Mutational analysis of a minibinder against the C-terminal domain of CinA

The starting design is a 93-residue minibinder that lies against its target, the C-terminal domain of CinA type S from Klebsiella pneumoniae, mainly through one strand and one helix. All structures and outcomes described here come from computational prediction, and none has been measured in an assay.

Target sequence: MTDSELMQLSEKIGRALKARGATVTTAESCTGGWIAKAITDIAGSSAWFERGFVTYSNEAKSQMIGVSEATLRDNGAVSEPVVVEMAIGALRAARADYAISVAASPGRMAAASKSRSARYGSASPA

Starting design: PRPRFLVRLVLPDFNLSPEARRLAERPALAALLLALYGGREFDLSDPDFDFDAIRDPDVRRAFREFRRAAREAGDPDAYRFRIRREEDEDDDQ

The predicted pose of the binder on its target:
Amino acid sequence: MTDSELMQLSEKIGRALKARGATVTTAESCTGGWIAKAITDIAGSSAWFERGFVTYSNEAKSQMIGVSEATLRDNGAVSEPVVVEMAIGALRAARADYAISVAASPGRMAAASKSRSARYGSASPA
Amino acid sequence: PRPRFLVRLVLPDFNLSPEARRLAERPALAALLLALYGGREFDLSDPDFDFDAIRDPDVRRAFREFRRAAREAGDPDAYRFRIRREEDEDDDQ
Repeated sequence: MTDSELMQLSEKIGRALKARGATVTTAESCTGGWIAKAITDIAGSSAWFERGFVTYSNEAKSQMIGVSEATLRDNGAVSEPVVVEMAIGALRAARADYAISVAASPGRMAAASKSRSARYGSASPA
Repeated sequence: PRPRFLVRLVLPDFNLSPEARRLAERPALAALLLALYGGREFDLSDPDFDFDAIRDPDVRRAFREFRRAAREAGDPDAYRFRIRREEDEDDDQ
């Protein structure tokens, strides 16, 4: 798959959002903002994408987009409940119509401390 | 006005390599596009997943290629994707 195929997806997204007069935002963790980059590679994308959030730490997720500290504590940052709250928080903060949230495994330092339990227990200790 | 929509992706242990991240870009955008087309929740790891039910060939290719790459990496759980709409979140409508 080529970069042109990625741009075709993003172009279709832009056309659909523009036709609806709608906007999208992003909340990305451990991905470096690559979703927002793909969206903004399209000329004119400021019409449907005004802002996105890149939050690495649990503190940033809570302070910037309102992810509950209890949710982070009880489920871990790479979890369905957290990405749901990331999306809701970004949607509200950006006042957008659509939100994409992505959470990925943390860096090697954090993964190494949990790597053995994560082999069969993706559900981390509470 | 249209209901708000949330597209959510969890990439558990998805490799931090630049190549793995680039592989995840396309299915993330494809999932948003499906939500814009009015798509429903799906599980890409389902062995009976019907790629031909996806009308958009760019979306179909993005999902198919990502699933193939995840299988080659030997971690079928590495590509669990969920699309969920906001209305499903508040009252499970």

The binder's first strand pairs with a target strand, F5, V7, L9 and L11 forming backbone hydrogen bonds along target D97 to S105. The intervening binder residues L6, R8 and V10 face a target loop and helix spanning V78 to L91. The binder's first helix sets L29, L32, L33 and L36 against a largely hydrophobic surface around target I13 and Y98, while binder D56 and D58 form salt bridges with target K12. All mutations are in the binder, and each mutant is compared with the template, the best design up to that point.

1. The first mutant is V10I/L11F/Y37F/D58E. In the template, V10 contacts target V78, S79, E80 and V83, L11 lies against target V102 and A104, Y37 grazes target K12 and R20, and D58 pairs with that same lysine. The combination is expected to reduce affinity. I10 loses target V78 and S79, and F11 loses a backbone hydrogen bond to target S105, although F37 and E58 reach target A16 and Q8, respectively. Larger side chains may loosen the end of the strand, but no single mutation can be blamed.

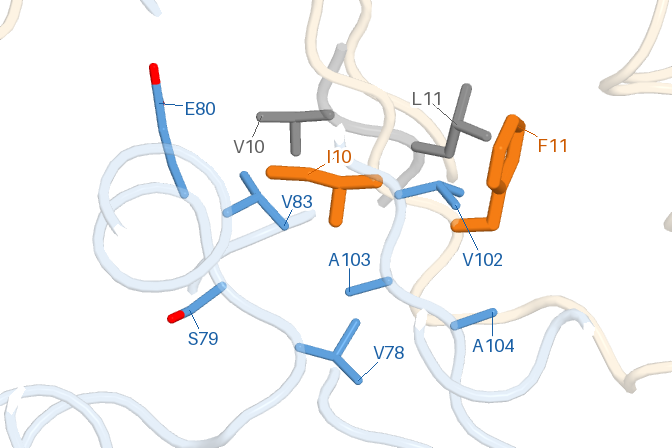
L11F and V10I near target V78 to E80 and V102 to A104, with old side chains gray, new ones orange and target residues blue. Only one of the repeated predictions is pictured each time, with dashes for its possible hydrogen bonds; the text follows the consensus of the predictions, so the two can differ.

2. R26Y replaces an arginine that hydrogen bonds to the backbone of target M1 and T2 and rests against target M1, L6 and L9. The change is computed to be unfavorable. Tyrosine keeps the packing and adds target E5, but the hydrogen bonds disappear, and binder A24 and A28 lose their contacts around target W34. Either loss could contribute.

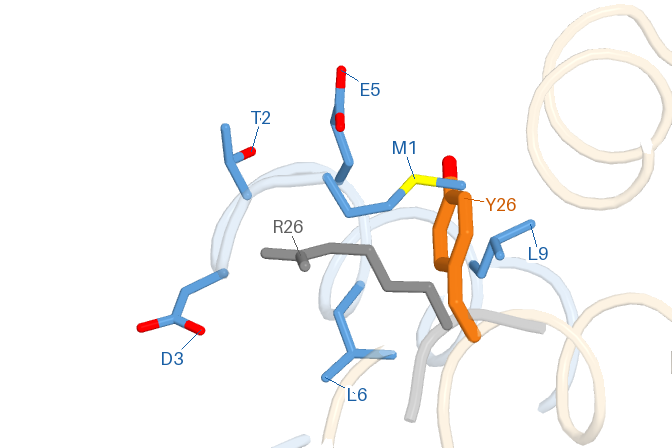
R26Y beside target M1, T2, E5, L6 and L9.

3. E25H alters a helix residue lying against target L6 and W34. It is expected to enhance affinity, and this mutant becomes the template. Histidine contacts target W34 and I35, while binder L29 exchanges target L6 for I35 and I39. This hydrophobic patch probably accommodates a largely neutral side chain more readily than a carboxylate.

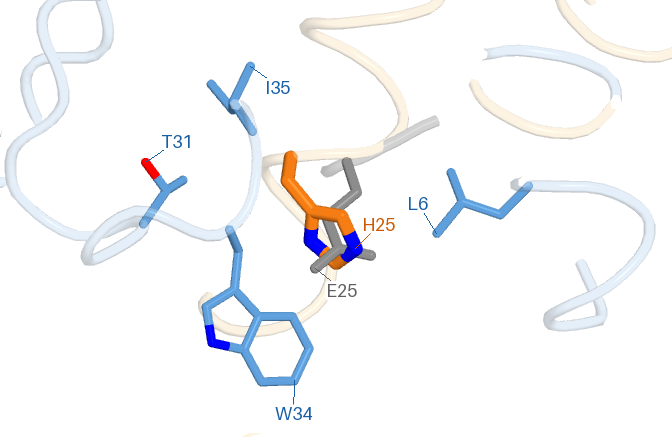
E25H with target L6, T31, W34 and I35.

4. D13E/L32V/L36Y/R61E spans a loop and both helices. D13 has no stable partner, L32 contacts target I13, V24 and Y98, L36 contacts target I13, A16, L17 and Y98, and R61 forms a salt bridge with target E5. The mutant is predicted to be damaging. E13 reaches target G107, but V32 and Y36 both lose target I13, with the tyrosine lying by target A16 and R20, and E61 disengages. Poorer hydrophobic filling and the lost salt bridge are both plausible causes.

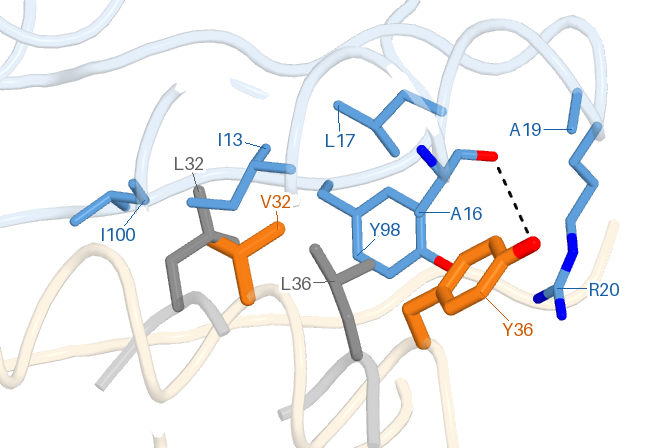
L36Y and L32V among target I13, A16, L17, R20, Y98 and I100.

5. R26L removes the arginine that, in this template, touches target M1 and hydrogen bonds to its backbone. Affinity is expected to fall. Leucine contacts target M1 and L6 but cannot supply the hydrogen bond, and binder E65 also loses its bond to target M1. As with tyrosine, nonpolar contact seems not to repay the loss of a polar hold on the target's N-terminus.

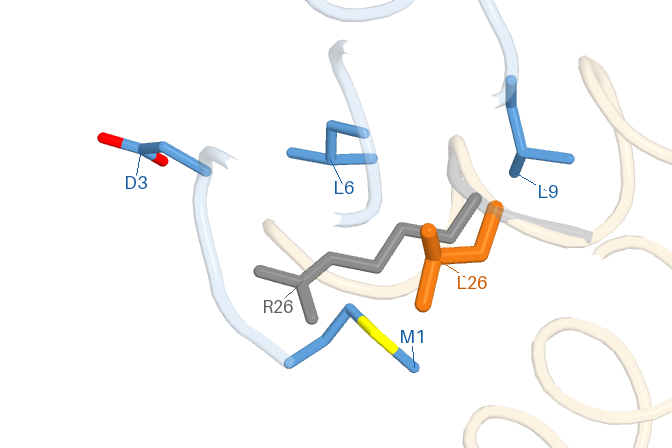
R26L near target M1, D3, L6 and L9.

6. In L6F/R26Y/L32F/E86P, the original L6 contacts target A87, I88 and L91, R26 holds target M1, L32 meets target I13, V24 and Y98, and E86 skims target L91. Together the mutations are computed to be unfavorable. F6 adds target A99 and F32 adds target L17 and I100, whereas Y26 lacks the hydrogen bond and P86 has no lasting contact. R26Y was unfavorable alone and may contribute here, so the effect of the phenylalanines is unresolved.

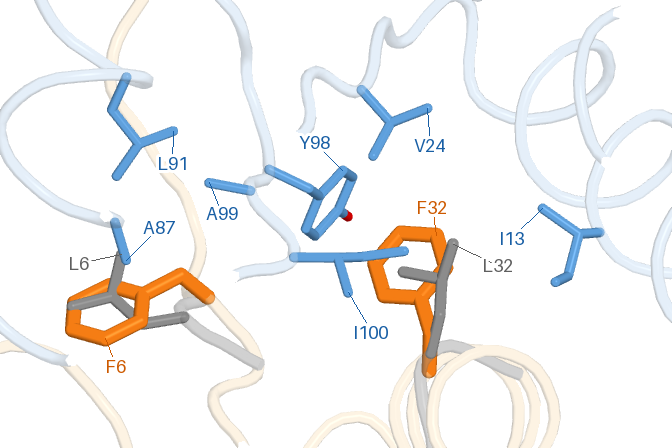
L32F and L6F with target I13, V24, A87, L91 and Y98 to I100.

7. R26M/L36E/E87V changes the arginine bonded to target M1, the leucine seated among target I13, A16, L17 and Y98, and a loop residue without a target partner. It is predicted to be strongly damaging. M26 contacts target M1, L6 and L9 without the hydrogen bond, and V87 stays free. E36 gains a salt bridge to target R20 and a hydrogen bond to target Y98 but loses target I13 and L17. A charge at this hydrophobic site is a likely cost, though it is not tested alone.

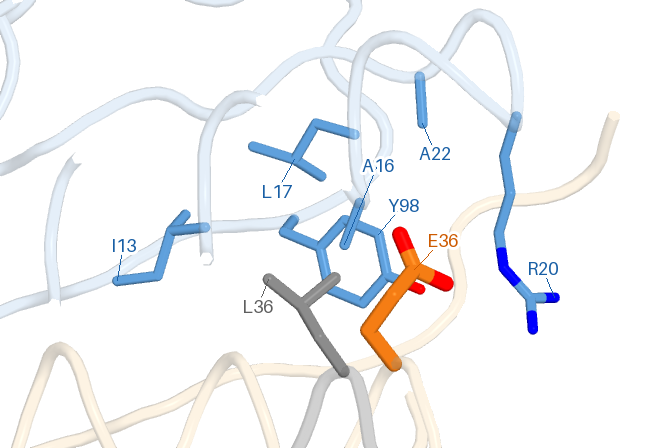
L36E among target I13, A16, L17, R20 and Y98.

8. L6F/L36M/E65R alters L6, which faces target A87, I88 and L91, along with L36 by target L17 and Y98, and E65, which hydrogen bonds to target M1. A large reduction in affinity is expected. F6 adds target A99, M36 retains the leucine's partners, and R65 forms a salt bridge with target E5. Binder positions 26 and 65 both release target M1, which may matter, but the contacts do not readily explain the size of the effect.

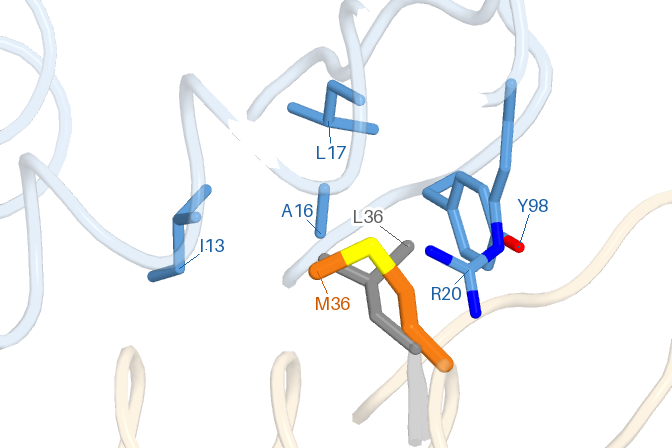
L36M with target I13, A16, L17, R20 and Y98.

9. H25A/L36I/F63L/F81L replaces the histidine against target W34 and I35, the leucine against target I13, A16, L17 and Y98, and two phenylalanines with no stable target contact. The set is computed to be favorable and is carried forward. A25 touches target L6 and I35, I36 touches target L17, R20 and Y98, and both new leucines remain off the interface. Binder R2 gains bonds to target R20 and D97, and binder L11 bonds to target S105, while binder R26 leaves target M1. Firmer anchoring at both ends of the strand may explain the gain, which cannot be assigned to one mutation.

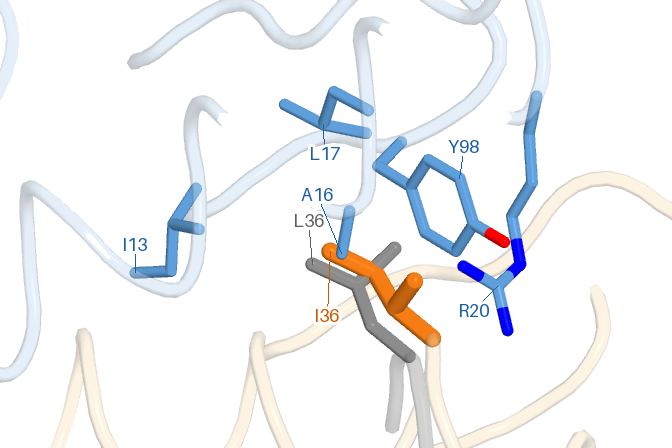
L36I beside target I13, A16, L17, R20 and Y98.

10. L29P substitutes a helix residue surrounded by target L6, L9, S10, I13 and I39. The mutation is predicted to be damaging. Proline makes only marginal contact with target L6, L9 and I13. It probably leaves this site underfilled and, lacking an amide hydrogen, may also disturb the helix.

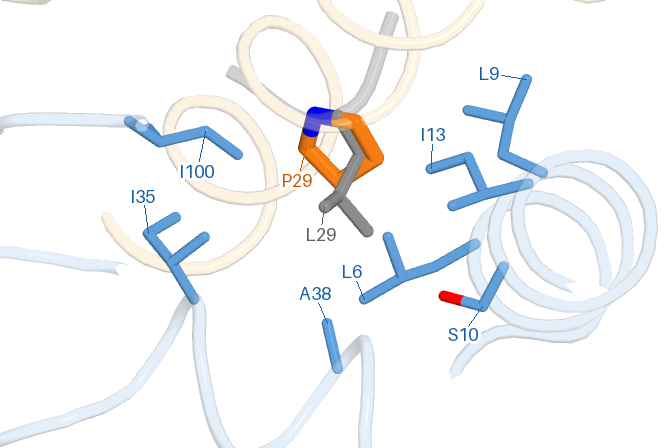
L29P facing target L6, L9, S10 and I13.

11. In R26L/Y37Q/G38Q, the outgoing R26 now forms a salt bridge with target E5, Y37 brushes target K12 and R20, and G38 has no partner. The mutant is predicted to be advantageous and becomes the template. L26 lies against target E5, L6 and L9, while the glutamines make little or no contact. R26L was unfavorable in mutant 5, but here the arginine has already lost its bond to target M1, so replacing it may cost less. The glutamines could also contribute, for example by stabilizing the helix where glycine stood.

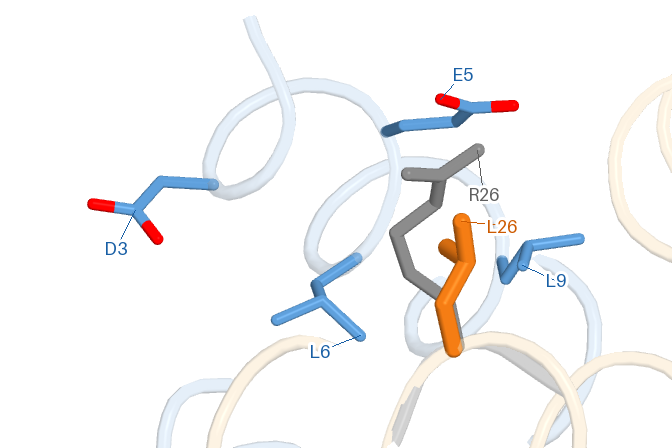
R26L alongside target D3, E5, L6 and L9.

12. L16D changes a loop leucine that touches target A104. It is predicted to be tolerated, with essentially no change, and is not retained. Aspartate finds no stable partner, and binder A25 loses target W34, suggesting that neither lost contact contributes much.

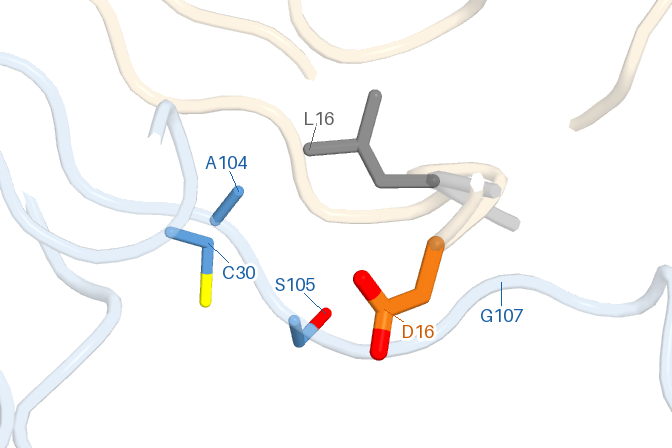
L16D near target C30, A104, S105 and G107.

13. V7P/L26Q/L32Y involves V7, whose backbone pairs with target A99 and S101, L26 against target E5, L6 and L9, and L32 against target I13, V24, Y98 and I100. The result is computed to be highly unfavorable. The binder shifts position, and P7 and Q26 keep only glancing contacts, although Y32 retains the leucine's partners. Proline cannot donate a backbone hydrogen bond, and binder F5 and L11 also lose bonds, so disrupted strand pairing is a likely, though not isolated, cause.

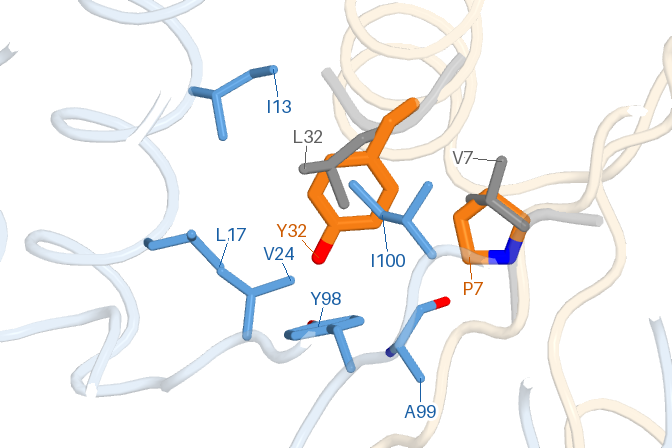
L32Y and V7P with target I13, V24 and Y98 to I100.

14. E87D shortens a loop side chain that has no consistent contact with the target. The computed effect is neutral, and the template stands. Aspartate is likewise unengaged, as might be expected for a conservative change outside the interface.

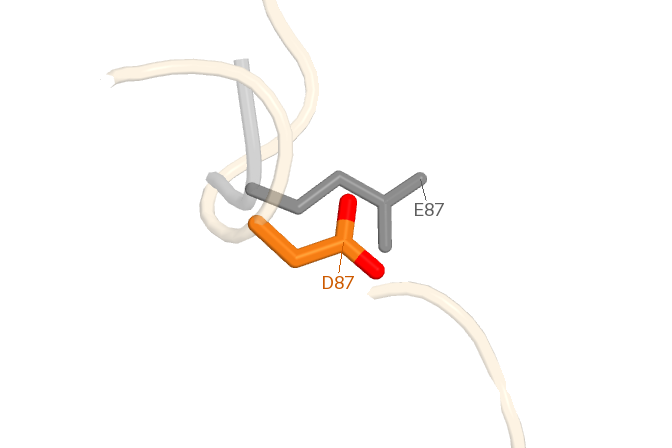
E87D, with no target residue close enough to be drawn.

15. D77G removes the side chain of another loop residue without a target partner. Affinity is expected to stay about the same, and the template is kept. No contacts change, which suggests that the interface does not depend on this aspartate.

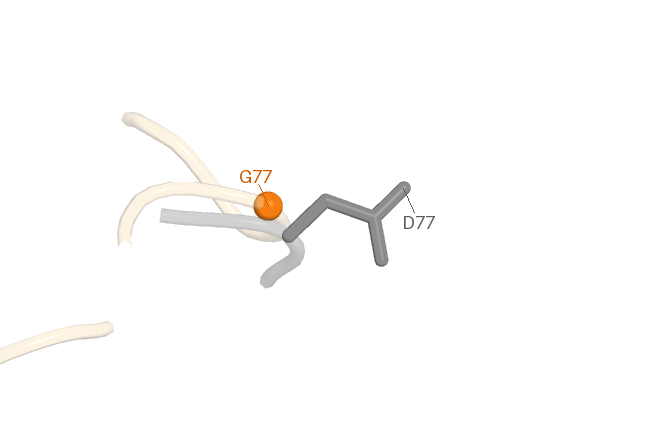
D77G, with no target residue within drawing distance.

16. L16D/R84E/E87D combines the mutation of the leucine beside target A104 with two at positions lacking stable contacts. It is predicted to be tolerated without benefit and is not adopted. D16 now touches target P106, while E84 and D87 remain free. These peripheral sites appear to accept added negative charge.

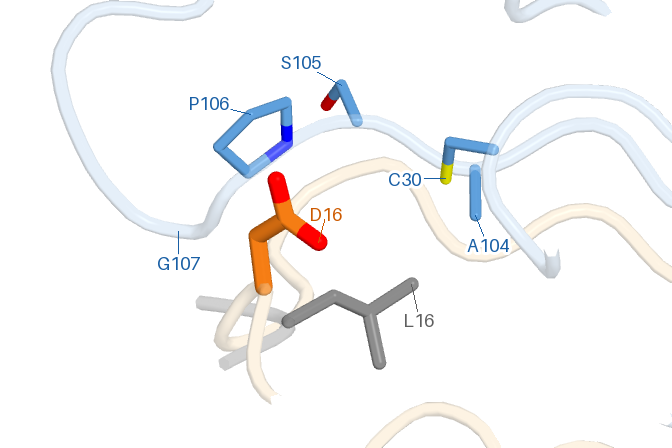
L16D beside target C30 and A104 to G107.

17. R4L replaces the arginine just before the first strand, where it rests against target L91 and D97. The mutation is expected to reduce affinity. Leucine scarcely reaches either residue, and binder V10 loses target S79. Arginine's length, and perhaps its charge near the target aspartate, seem better suited to this position.

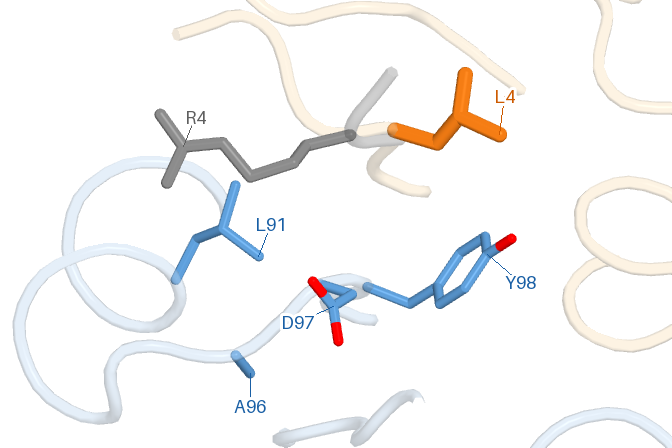
R4L with target L91, A96, D97 and Y98.

18. L16D/P27A/D77G alters the leucine touching target A104, together with a helix proline and a loop aspartate that have no stable target contacts. The combination is computed to be favorable and becomes the template. D16 only grazes target C30, and A27 and G77 stay off the interface, but binder R8, R21 and A25 gain target A87, W34 and L6, respectively. Because L16D and D77G were each neutral, P27A is the likeliest contributor, perhaps by regularizing the helix, although a joint effect remains possible.

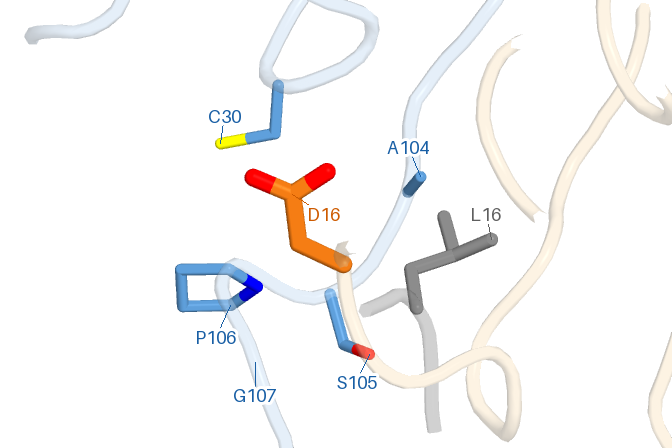
L16D in the vicinity of target C30 and A104 to G107.

19. R82F replaces a second-strand arginine that forms a salt bridge with target E80. It is predicted to be severely damaging. Phenylalanine still touches the glutamate but cannot complement its charge, and binder R21 and A25 lose target T31 and I35, respectively. The broken salt bridge is the most direct explanation.

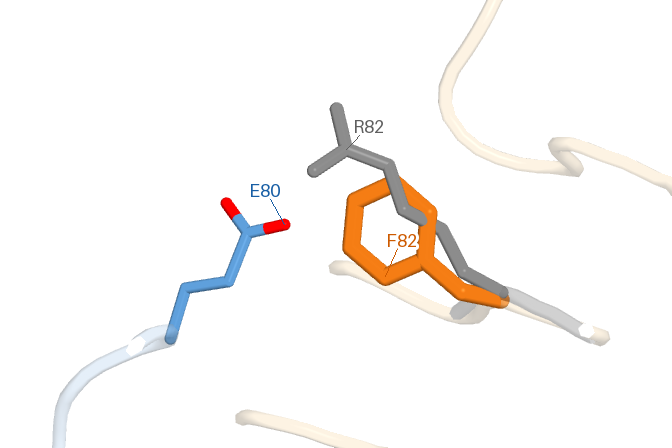
R82F next to target E80.

The best design overall is mutant 18, which accumulates L16D/E25A/R26L/P27A/L36I/Y37Q/G38Q/F63L/D77G/F81L. It is computed to be far more favorable than the starting design, and its interface is predicted with confidence.

Final design: PRPRFLVRLVLPDFNDSPEARRLAALAALAALLLAIQQGREFDLSDPDFDFDAIRDPDVRRALREFRRAAREAGDPGAYRLRIRREEDEDDDQ

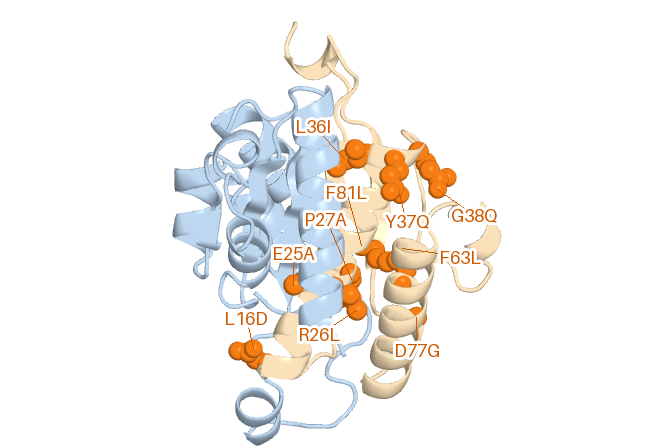
The final complex, with the target pale blue, the binder pale orange and side chains that differ from the start as orange spheres.

Against this target, the predictions favor a binder that keeps an unbroken strand pairing, through binder F5, V7, L9 and L11, with target D97 to S105. Beside it, they favor a helix presenting aliphatic side chains: leucine at binder positions 29, 32 and 33, and leucine or isoleucine at 36, covering the surface around target I13 and Y98. Binder position 25 does better without glutamate, with histidine or, in combination, alanine near target I35. At binder position 26, arginine is preferred while it bonds to the target's N-terminus, and leucine appears in an improved design only after that bond has gone. At the edges, the predictions favor arginine at binder position 82, opposite target E80, and at position 4, beside target L91 and D97.

The changes to avoid, on these predictions, are proline in the paired strand or the contact helix and hydrophobic replacement of those two edge arginines. Charged or aromatic residues at binder position 36 and larger ones at 6, 10 and 11 are also suspect, although they were seen only alongside other mutations. Binder positions 16, 77, 84 and 87 are predicted to tolerate the substitutions tried.